# Side-chain replacements in a nanobody directed at a CinA domain

A surface built from small and nonpolar side chains offers a binder few polar anchors. The binder must cover it by matching its shape, while accommodating the charged groups and exposed backbone at its rim. This is the problem posed by a site on a bacterial CinA C-terminal domain-containing protein, where helices rich in leucine and alanine lie beside a loop bearing arginine and aspartate. All structures and binding outcomes described here come from computation, not from measurement.

Target sequence: MEASLLEERARRVLEACRRSGERLALVEASTGGLVCASLTDLAGASAVVERGFVPYSNEAKTEQLGVPVELMVAHGAVSEQVALALALGALARSQATLALAETGIAGPSGGSEAKPVGLVYLAVTRRDGTHVTERHVFTGDRKAIRRAAAARGLELVLTVLERR

Starting nanobody (VHH) sequence: QVQLVESGGGLVQPRGSLRLSCAASGFTSSILLMSWYRQAPGKEREMVSTIIILFGLTNYSDSVKGRFTISRDNAKNTVYLHMNSLKPEDTAVYYCNALTYNGNPWGQGTQVTVSS

Predicted starting complex, target first:
Amino acid sequence: MEASLLEERARRVLEACRRSGERLALVEASTGGLVCASLTDLAGASAVVERGFVPYSNEAKTEQLGVPVELMVAHGAVSEQVALALALGALARSQATLALAETGIAGPSGGSEAKPVGLVYLAVTRRDGTHVTERHVFTGDRKAIRRAAAARGLELVLTVLERR
Amino acid sequence: QVQLVESGGGLVQPRGSLRLSCAASGFTSSILLMSWYRQAPGKEREMVSTIIILFGLTNYSDSVKGRFTISRDNAKNTVYLHMNSLKPEDTAVYYCNALTYNGNPWGQGTQVTVSS
């Protein structure tokens, strides 16, 4: 079920980006590259996927994407603020016109009452200032949470492309 | 929590120049990106220029590239739009917009009129 959903959404994203001339950058923390892999499984991905970042540590979020340390101290690495900063950093550090960023808690550990396991923030930004963020608490085990976040991230990209 | 006030609009001759200002106040440390948009009568609001504050990265619409420049004075929390080689097609209300981690406020706009 999850694999066919990811493939379906990845195909739709590639087609929508190709049609609109968008180049996509991906920033994946807890999804670990699953979004990028889902897109690059498909023929024609090189016309759309500009690059991917997997800033798995907080240090990598700063080094690769320019996320200020004080932002992560203030809000945590799993936050709307950091997701948005990651997506904007991807635009600044690439030639992409559109960026999707994800940061979350896939578990089984790492959650708290305020930030439970399954908490994921998604951000999509475009160079023209267009942006959308989402907060989700996905259910299931580590693999289920990562796959749900990837599938939702792809759907969020489609939503932004259709609003043009 | 972030307020934006534009200024500097007016009437100008073709091929003339203007500088627009957008002063930001309130929680300005939350600002990630600032933009200029414009809206001509009967047209949709369109992006003119953006600056990603954290990185100083600027972008321009194709219609203004080479003629307009966006810049920022960090000490004054002010973003400028330097408009050169103005054309009648540039006539519009120009709006400042900020992307913050808590909202996406707009200014009230400033009129630019390029006489034909």

Residues are numbered sequentially along each chain, not by an antibody scheme. Replacements are always in the binder, and each round is compared with the parent sequence, the best design up to that point.

## CDR2 and the target's Arg127 loop

Round 1 makes I52F in CDR2, where Ile52 only grazes target Leu88. The variant comes out behind in the prediction. It has no reliable binding pose, possibly because there is too little room here for a rigid aromatic ring.

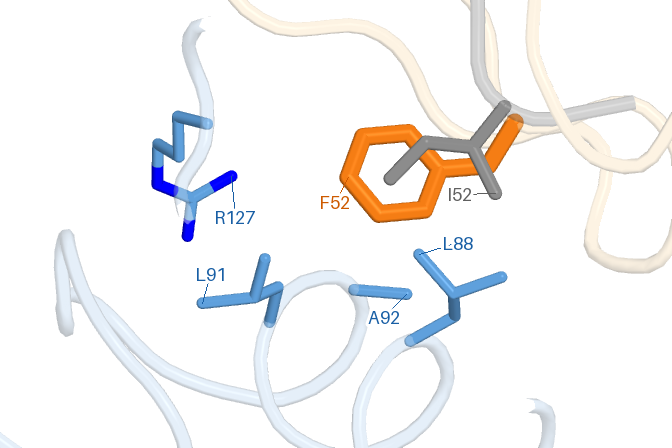
I52F near target Leu88, Leu91, Ala92 and Arg127, with the old side chain gray, the new one orange and target residues blue. In every panel, a dashed line is a polar contact in that particular model; some don't hold up in repeat predictions, and the text doesn't count them.

In round 2, N59I+L99V alters Asn59, which rests against target Arg127, and CDR3 Leu99, which meets target Leu84 and His131. The pair is predicted to diminish binding, and the pose becomes uncertain. Isoleucine removes a polar amide beside the arginine and valine shortens a nonpolar contact, so either could be responsible.

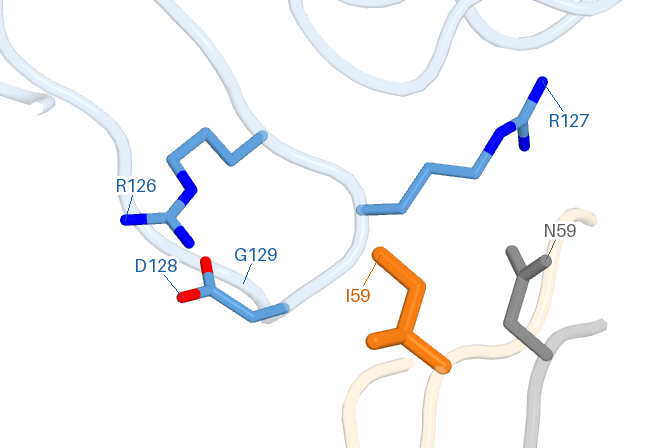
N59I beside target Arg126, Arg127, Asp128 and Gly129.

## CDR1, CDR2 and the helical face

Round 3 combines L33M+L54F+N104T. Binder Leu33 lightly brushes target Leu88 and Gly129, Leu54 lies on target Pro68, and Asn104 touches target His131. Predicted binding is essentially unchanged, and the parent sequence stays. Met33 settles against Gly129 and Thr104 keeps the His131 contact, but Phe54 finds no stable partner. Binder Thr50 also loses its hydrogen bond to the Arg127 backbone and its contact with target Asp128. Gains and losses may cancel.

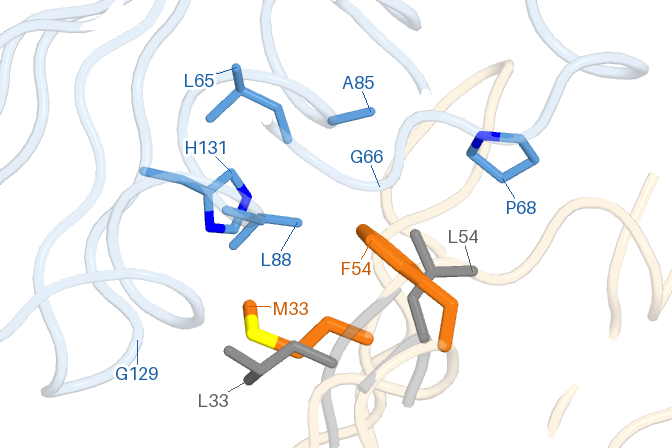
L33M and L54F with target Pro68, Ala85, Leu88, Gly129 and His131.

Round 4 introduces L32Y+L54W, replacing the leucine that covers target Leu84 and Leu88 and the one on target Pro68. This design comes out ahead in the prediction and becomes the parent sequence. Tyr32 keeps both leucine contacts, adds target Ala85 and forms a hydrogen bond to the backbone of target Gln81. Trp54 spreads over target Pro68, Leu71 and Ala85. The larger rings probably bury more nonpolar surface, with the tyrosine adding a polar anchor, although their separate contributions are unresolved.

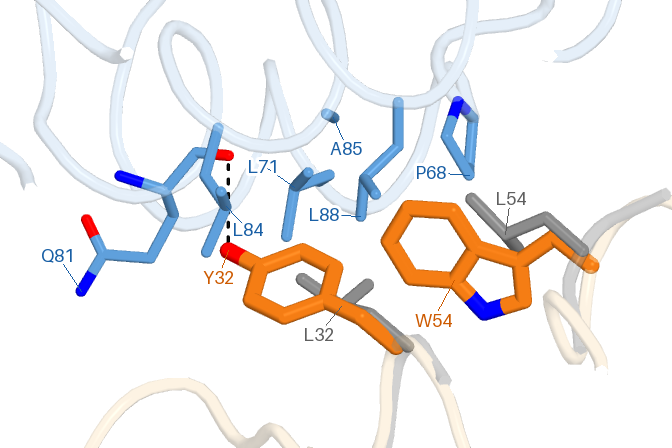
L32Y and L54W with target Pro68, Leu71, Gln81, Leu84, Ala85 and Leu88.

Y32F+I52A+W54L follows in round 5. It changes Tyr32, on target Gln81, Leu84, Ala85 and Leu88; Ile52, at the edge of Leu88; and Trp54, on target Pro68, Leu71 and Ala85. The variant falls far behind in the prediction, with no dependable pose. Losing the tyrosine hydroxyl and the broad indole ring together is a plausible cause, and the alanine cannot be judged separately.

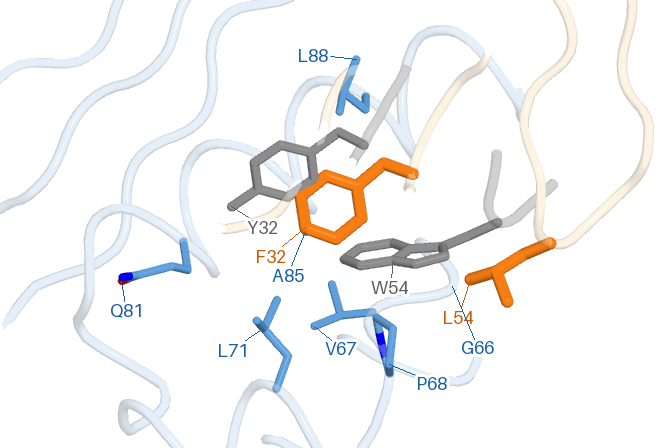
Y32F and W54L with target Pro68, Leu71, Gln81, Ala85 and Leu88.

Round 6 exchanges three leucines through L33V+L57R+L99F. Leu33 skims target Leu88, Leu57 sits on target Ala92, and Leu99 contacts target Leu84 and His131. The combination is predicted to diminish binding sharply, and no convincing complex forms. Arginine may bring an unpaired charge to a nonpolar patch, or phenylalanine may crowd the space at position 99.

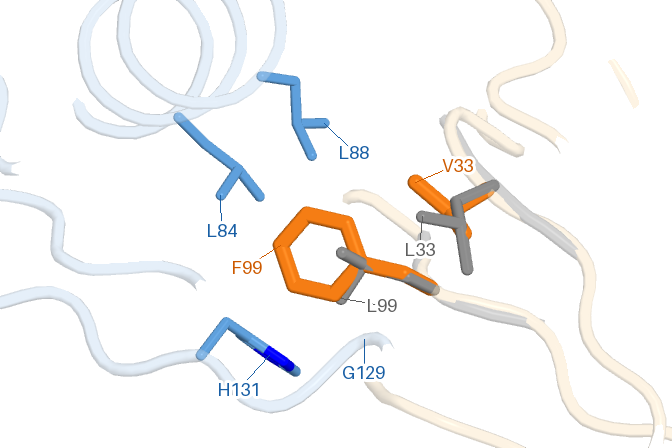
L99F and L33V overlaid on the parent's pose, with target Leu84, Leu88, Gly129 and His131.

In round 7, T50K+F55N+N59D changes Thr50, marginally in contact with target Arg127, and Asn59, which leans on it. It also replaces Phe55, which covers target Leu65, Gly66, Gly89, Ala92 and Arg93. The design comes out far behind in the prediction and cannot be placed reliably. Glycine and alanine leave shallow hollows that a flat ring can cover, so a small polar asparagine is a likely liability. The new charges may also contribute.

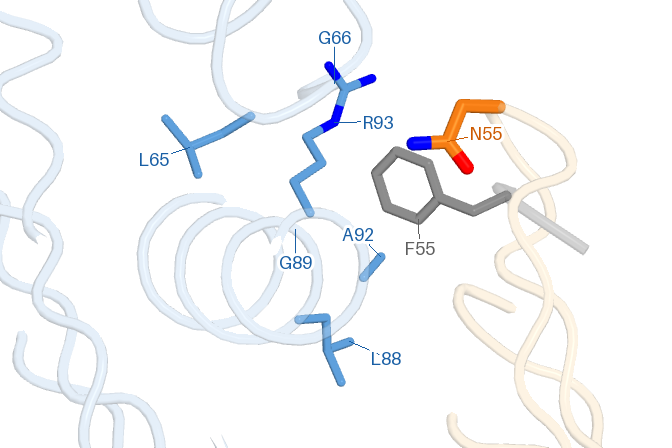
F55N with target Leu65, Gly66, Leu88, Gly89, Ala92 and Arg93.

## Loops around target Pro68, Leu71 and Gln81

Round 8 tests Y32Q+Y101S. Tyr32 bonds to the target Gln81 backbone and covers Leu84, Ala85 and Leu88, while CDR3 Tyr101 lies against target Leu71 and Gln81. Predicted binding drops steeply, and the pose is unresolved. Glutamine and serine can both form hydrogen bonds, which suggests that polar groups alone cannot stand in for the two rings.

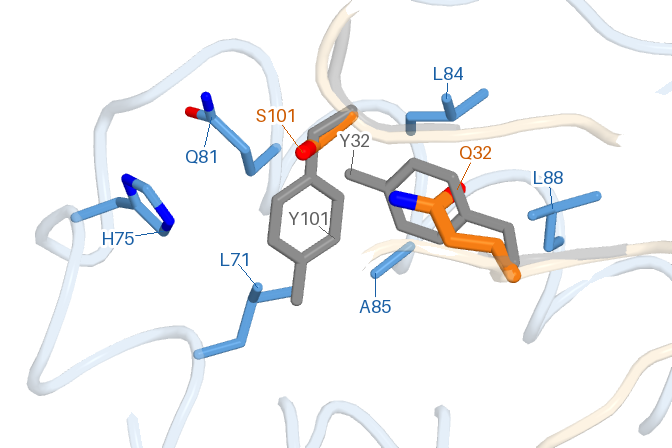
Y32Q and Y101S overlaid on the parent's pose, with target Leu71, Gln81, Leu84, Ala85 and Leu88.

Round 9 makes the single replacement Y101W at the same contact with target Leu71 and Gln81. It is predicted to boost binding and is carried forward. Trp101 keeps Leu71, extends to target Glu70 and His75, and forms a hydrogen bond to Gln81 through its own backbone. The gain belongs to this replacement alone, and probably reflects the indole spanning more of the helix.

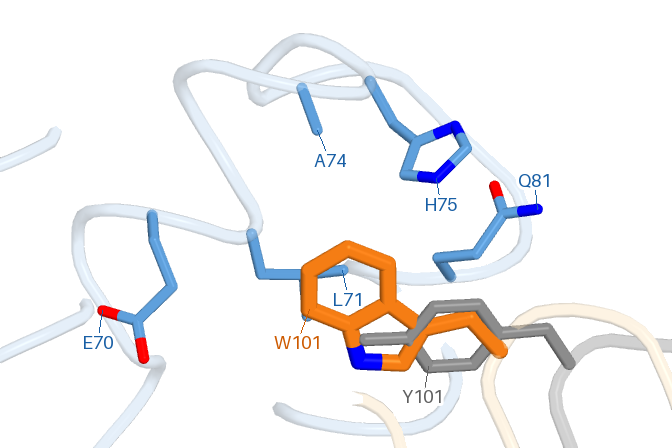
Y101W with target Glu70, Leu71, Ala74, His75 and Gln81.

Round 10 applies I53F+W54V+G56D to CDR2. Trp54 now rests on target Pro68 and Ala85, whereas Ile53 and Gly56 have no persistent target contact. The variant comes out well behind in the prediction, by a large margin. None of the new side chains engages the target steadily. Binder Leu33 also loses target Gly129, and Thr50 loses its Arg127 backbone bond and Asp128 contact, suggesting a disturbance beyond the replaced residues.

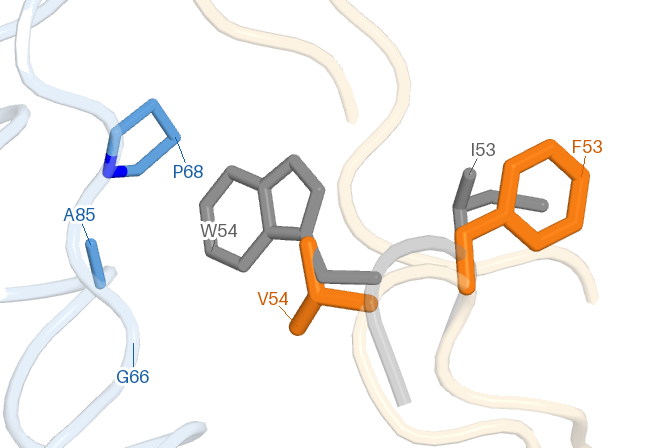
W54V and I53F with target Gly66, Pro68 and Ala85.

Round 11 isolates W54V, again replacing the ring on target Pro68 and Ala85. This is predicted to diminish binding, though less severely than the triple replacement. Val54 holds no lasting contact, and Leu33 again leaves target Gly129. Valine is probably too short to reach the proline, and the further loss in round 10 appears to involve I53F, G56D or both.

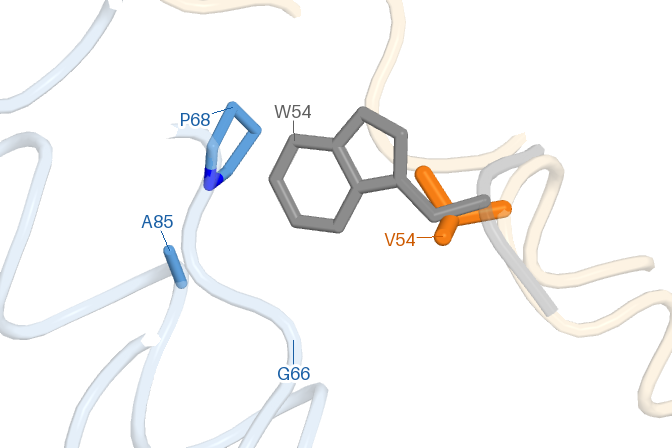
W54V with target Gly66, Pro68 and Ala85.

## The Arg127–His131 segment and neighboring helices

Round 12 combines L33M+T50K+N59Q. In the parent sequence, Leu33 touches target Gly129, Thr50 bonds to the target Arg127 backbone and contacts Asp128, and Asn59 rests on Arg127. The prediction puts this design far behind. Met33 loses steady contact, Lys50 shifts to Gly129, and Gln59 both lies against Arg127 and bonds to its backbone. Lysine shows no pairing with the nearby aspartate, and the glutamine's new bond does not rescue the design. These contacts do not fully explain so large a loss.

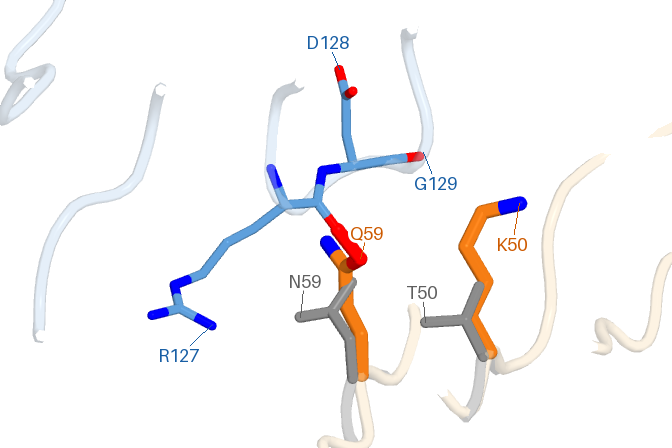
T50K and N59Q with target Arg127, Asp128 and Gly129.

T50R+W101L, in round 13, replaces Thr50 at target Arg127 and Asp128 together with Trp101 at target Glu70, Leu71, His75 and Gln81. It is predicted to diminish binding greatly, leaving no trustworthy pose. Leucine offers much less surface than tryptophan, and a long cation may fit poorly at position 50, as the lysine variants also hint.

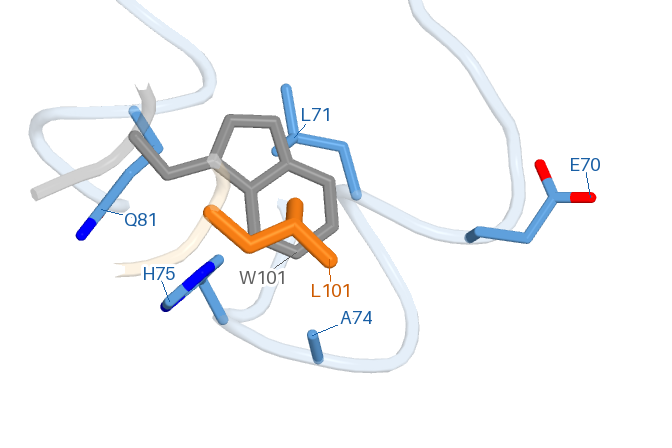
W101L with target Glu70, Leu71, Ala74, His75 and Gln81.

Round 14 makes L33M+W54I+L99M, altering the respective contacts with target Gly129, with Pro68 and Ala85, and with Leu84 and His131. The design lands far behind in the prediction and lacks a settled pose. All the new side chains are nonpolar, so shape probably matters as well as hydrophobicity. Loss of Trp54 is a reasonable suspect given round 11, but the flexible methionines may add to it.

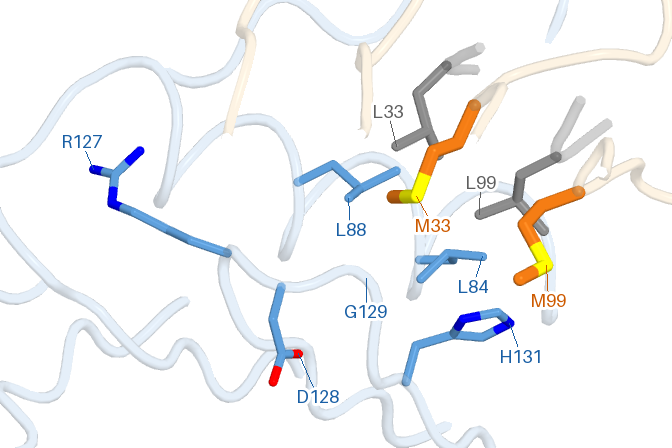
L99M and L33M with target Leu84, Leu88, Gly129 and His131.

Round 15 introduces M34I+I52G+G56D. Met34 and Gly56 make no sustained target contact, and Ile52 only grazes target Leu88. The set is predicted to boost binding substantially and becomes the parent sequence. Ile34 and Gly52 have no steady partner, and Asp56 merely brushes target Ala92. Elsewhere, binder Leu33 gains Leu88 and Phe55 gains target Ala85 and Leu88, while Thr50 gives up its Arg127 backbone bond. Removing the side chain at position 52 may let its neighbors close onto the helix, but no variant isolates this effect.

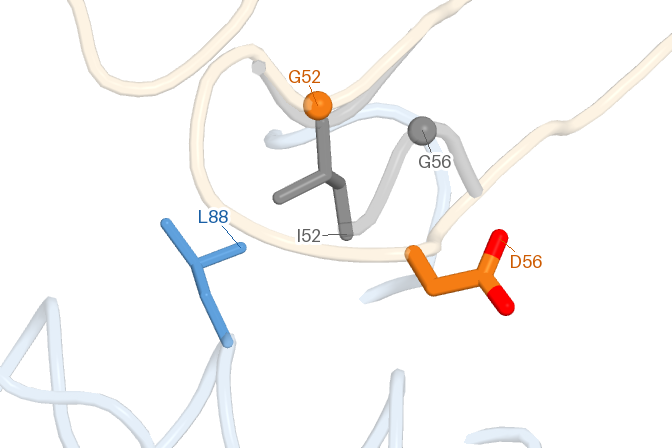
I52G and G56D with target Leu88.

Round 16 tests S35P, at a serine in slight contact with target Asp128. The variant comes out behind in the prediction. Pro35 touches Asp128 just as lightly, but binder Asn102 loses a hydrogen bond to target Gln81. Proline restricts the backbone and lacks an amide hydrogen, so it may distort the support for nearby loops.

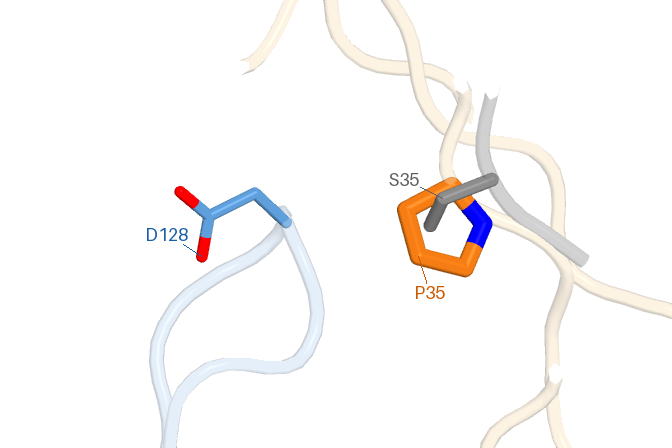
S35P with target Asp128.

In round 17, Y32K+W101Y replaces Tyr32, on target Gln81, Leu84, Ala85 and Leu88, and Trp101, on target Glu70, Leu71, Ala74, His75 and Gln81. Predicted binding is much diminished, and no pose is well supported. Lysine probably suits the leucine patch poorly, while tyrosine reverses the favorable replacement of round 9.

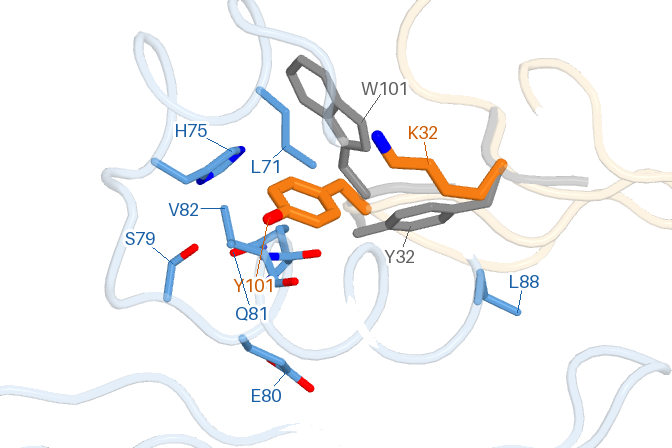
W101Y and Y32K overlaid on the parent's pose, with target Leu71, His75, Gln81 and Leu88.

Round 18 restores starting residues through I34M+W54L+W101Y. Ile34 has no regular target partner, Trp54 lies on target Pro68, and Trp101 spans target Glu70, Leu71, Ala74 and His75 and bonds to Gln81. This variant comes out far behind in the prediction, without a reliable pose. Tyr32, Gly52 and Asp56 thus appear insufficient to hold the interface once both tryptophans and Ile34 are gone.

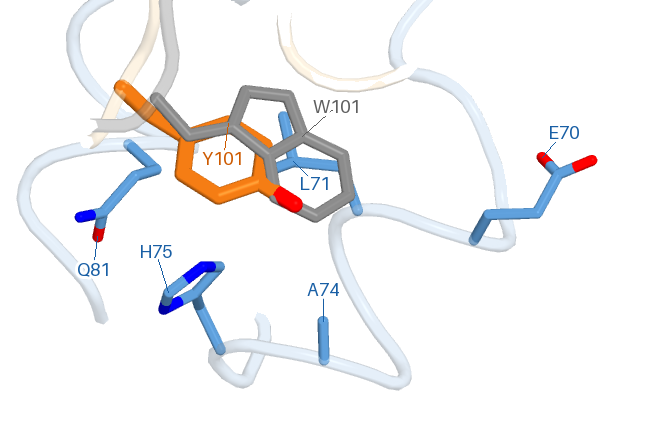
W101Y overlaid on the parent's pose, with target Glu70, Leu71, Ala74, His75 and Gln81.

## The complete interface

The best design is that of round 15, carrying L32Y+M34I+I52G+L54W+G56D+Y101W. It comes out far ahead of the starting nanobody in the prediction, and its interface is modelled with confidence.

Final sequence: QVQLVESGGGLVQPRGSLRLSCAASGFTSSIYLISWYRQAPGKEREMVSTIGIWFDLTNYSDSVKGRFTISRDNAKNTVYLHMNSLKPEDTAVYYCNALTWNGNPWGQGTQVTVSS

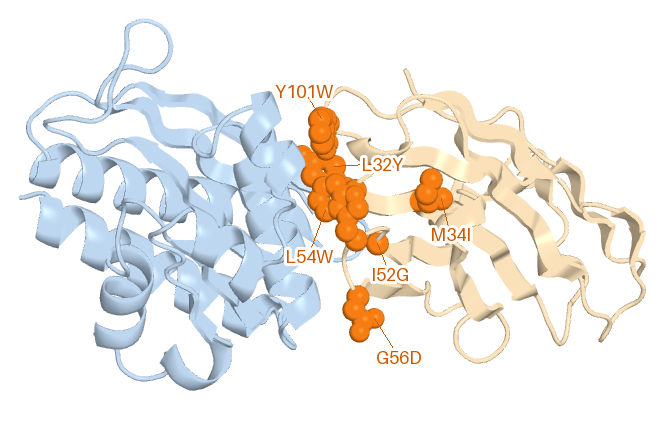
The final complex, with the target pale blue, the binder pale orange and side chains that differ from the start as orange spheres.

The predictions favor aromatic coverage of the target's helices. Binder position 32 suits tyrosine, which covers Leu84, Ala85 and Leu88 while bonding to the Gln81 backbone. Tryptophan is favored at position 54, against Pro68, and at position 101, along Glu70, Leu71, Ala74 and His75. Phe55 covers Ala85, Leu88, Gly89 and Ala92.

Around these rings, the favored design retains leucines at binder positions 33, 57 and 99, which meet target Leu88, Leu91 and Leu84, respectively. Binder Asn102 and the Trp101 backbone bond to target Gln81, while binder Met47, Thr50 and Asn59 line the Arg127–Asp128 loop without adding charge. Gly52 is favored in company with Ile34 and Asp56.

The predictions argue against phenylalanine at 52, valine at 54 and proline at 35, each tested alone. On the weaker evidence of combined replacements, they also disfavor long cations at 50, charges on the nonpolar patches, and smaller or non-aromatic polar side chains in place of the interface rings.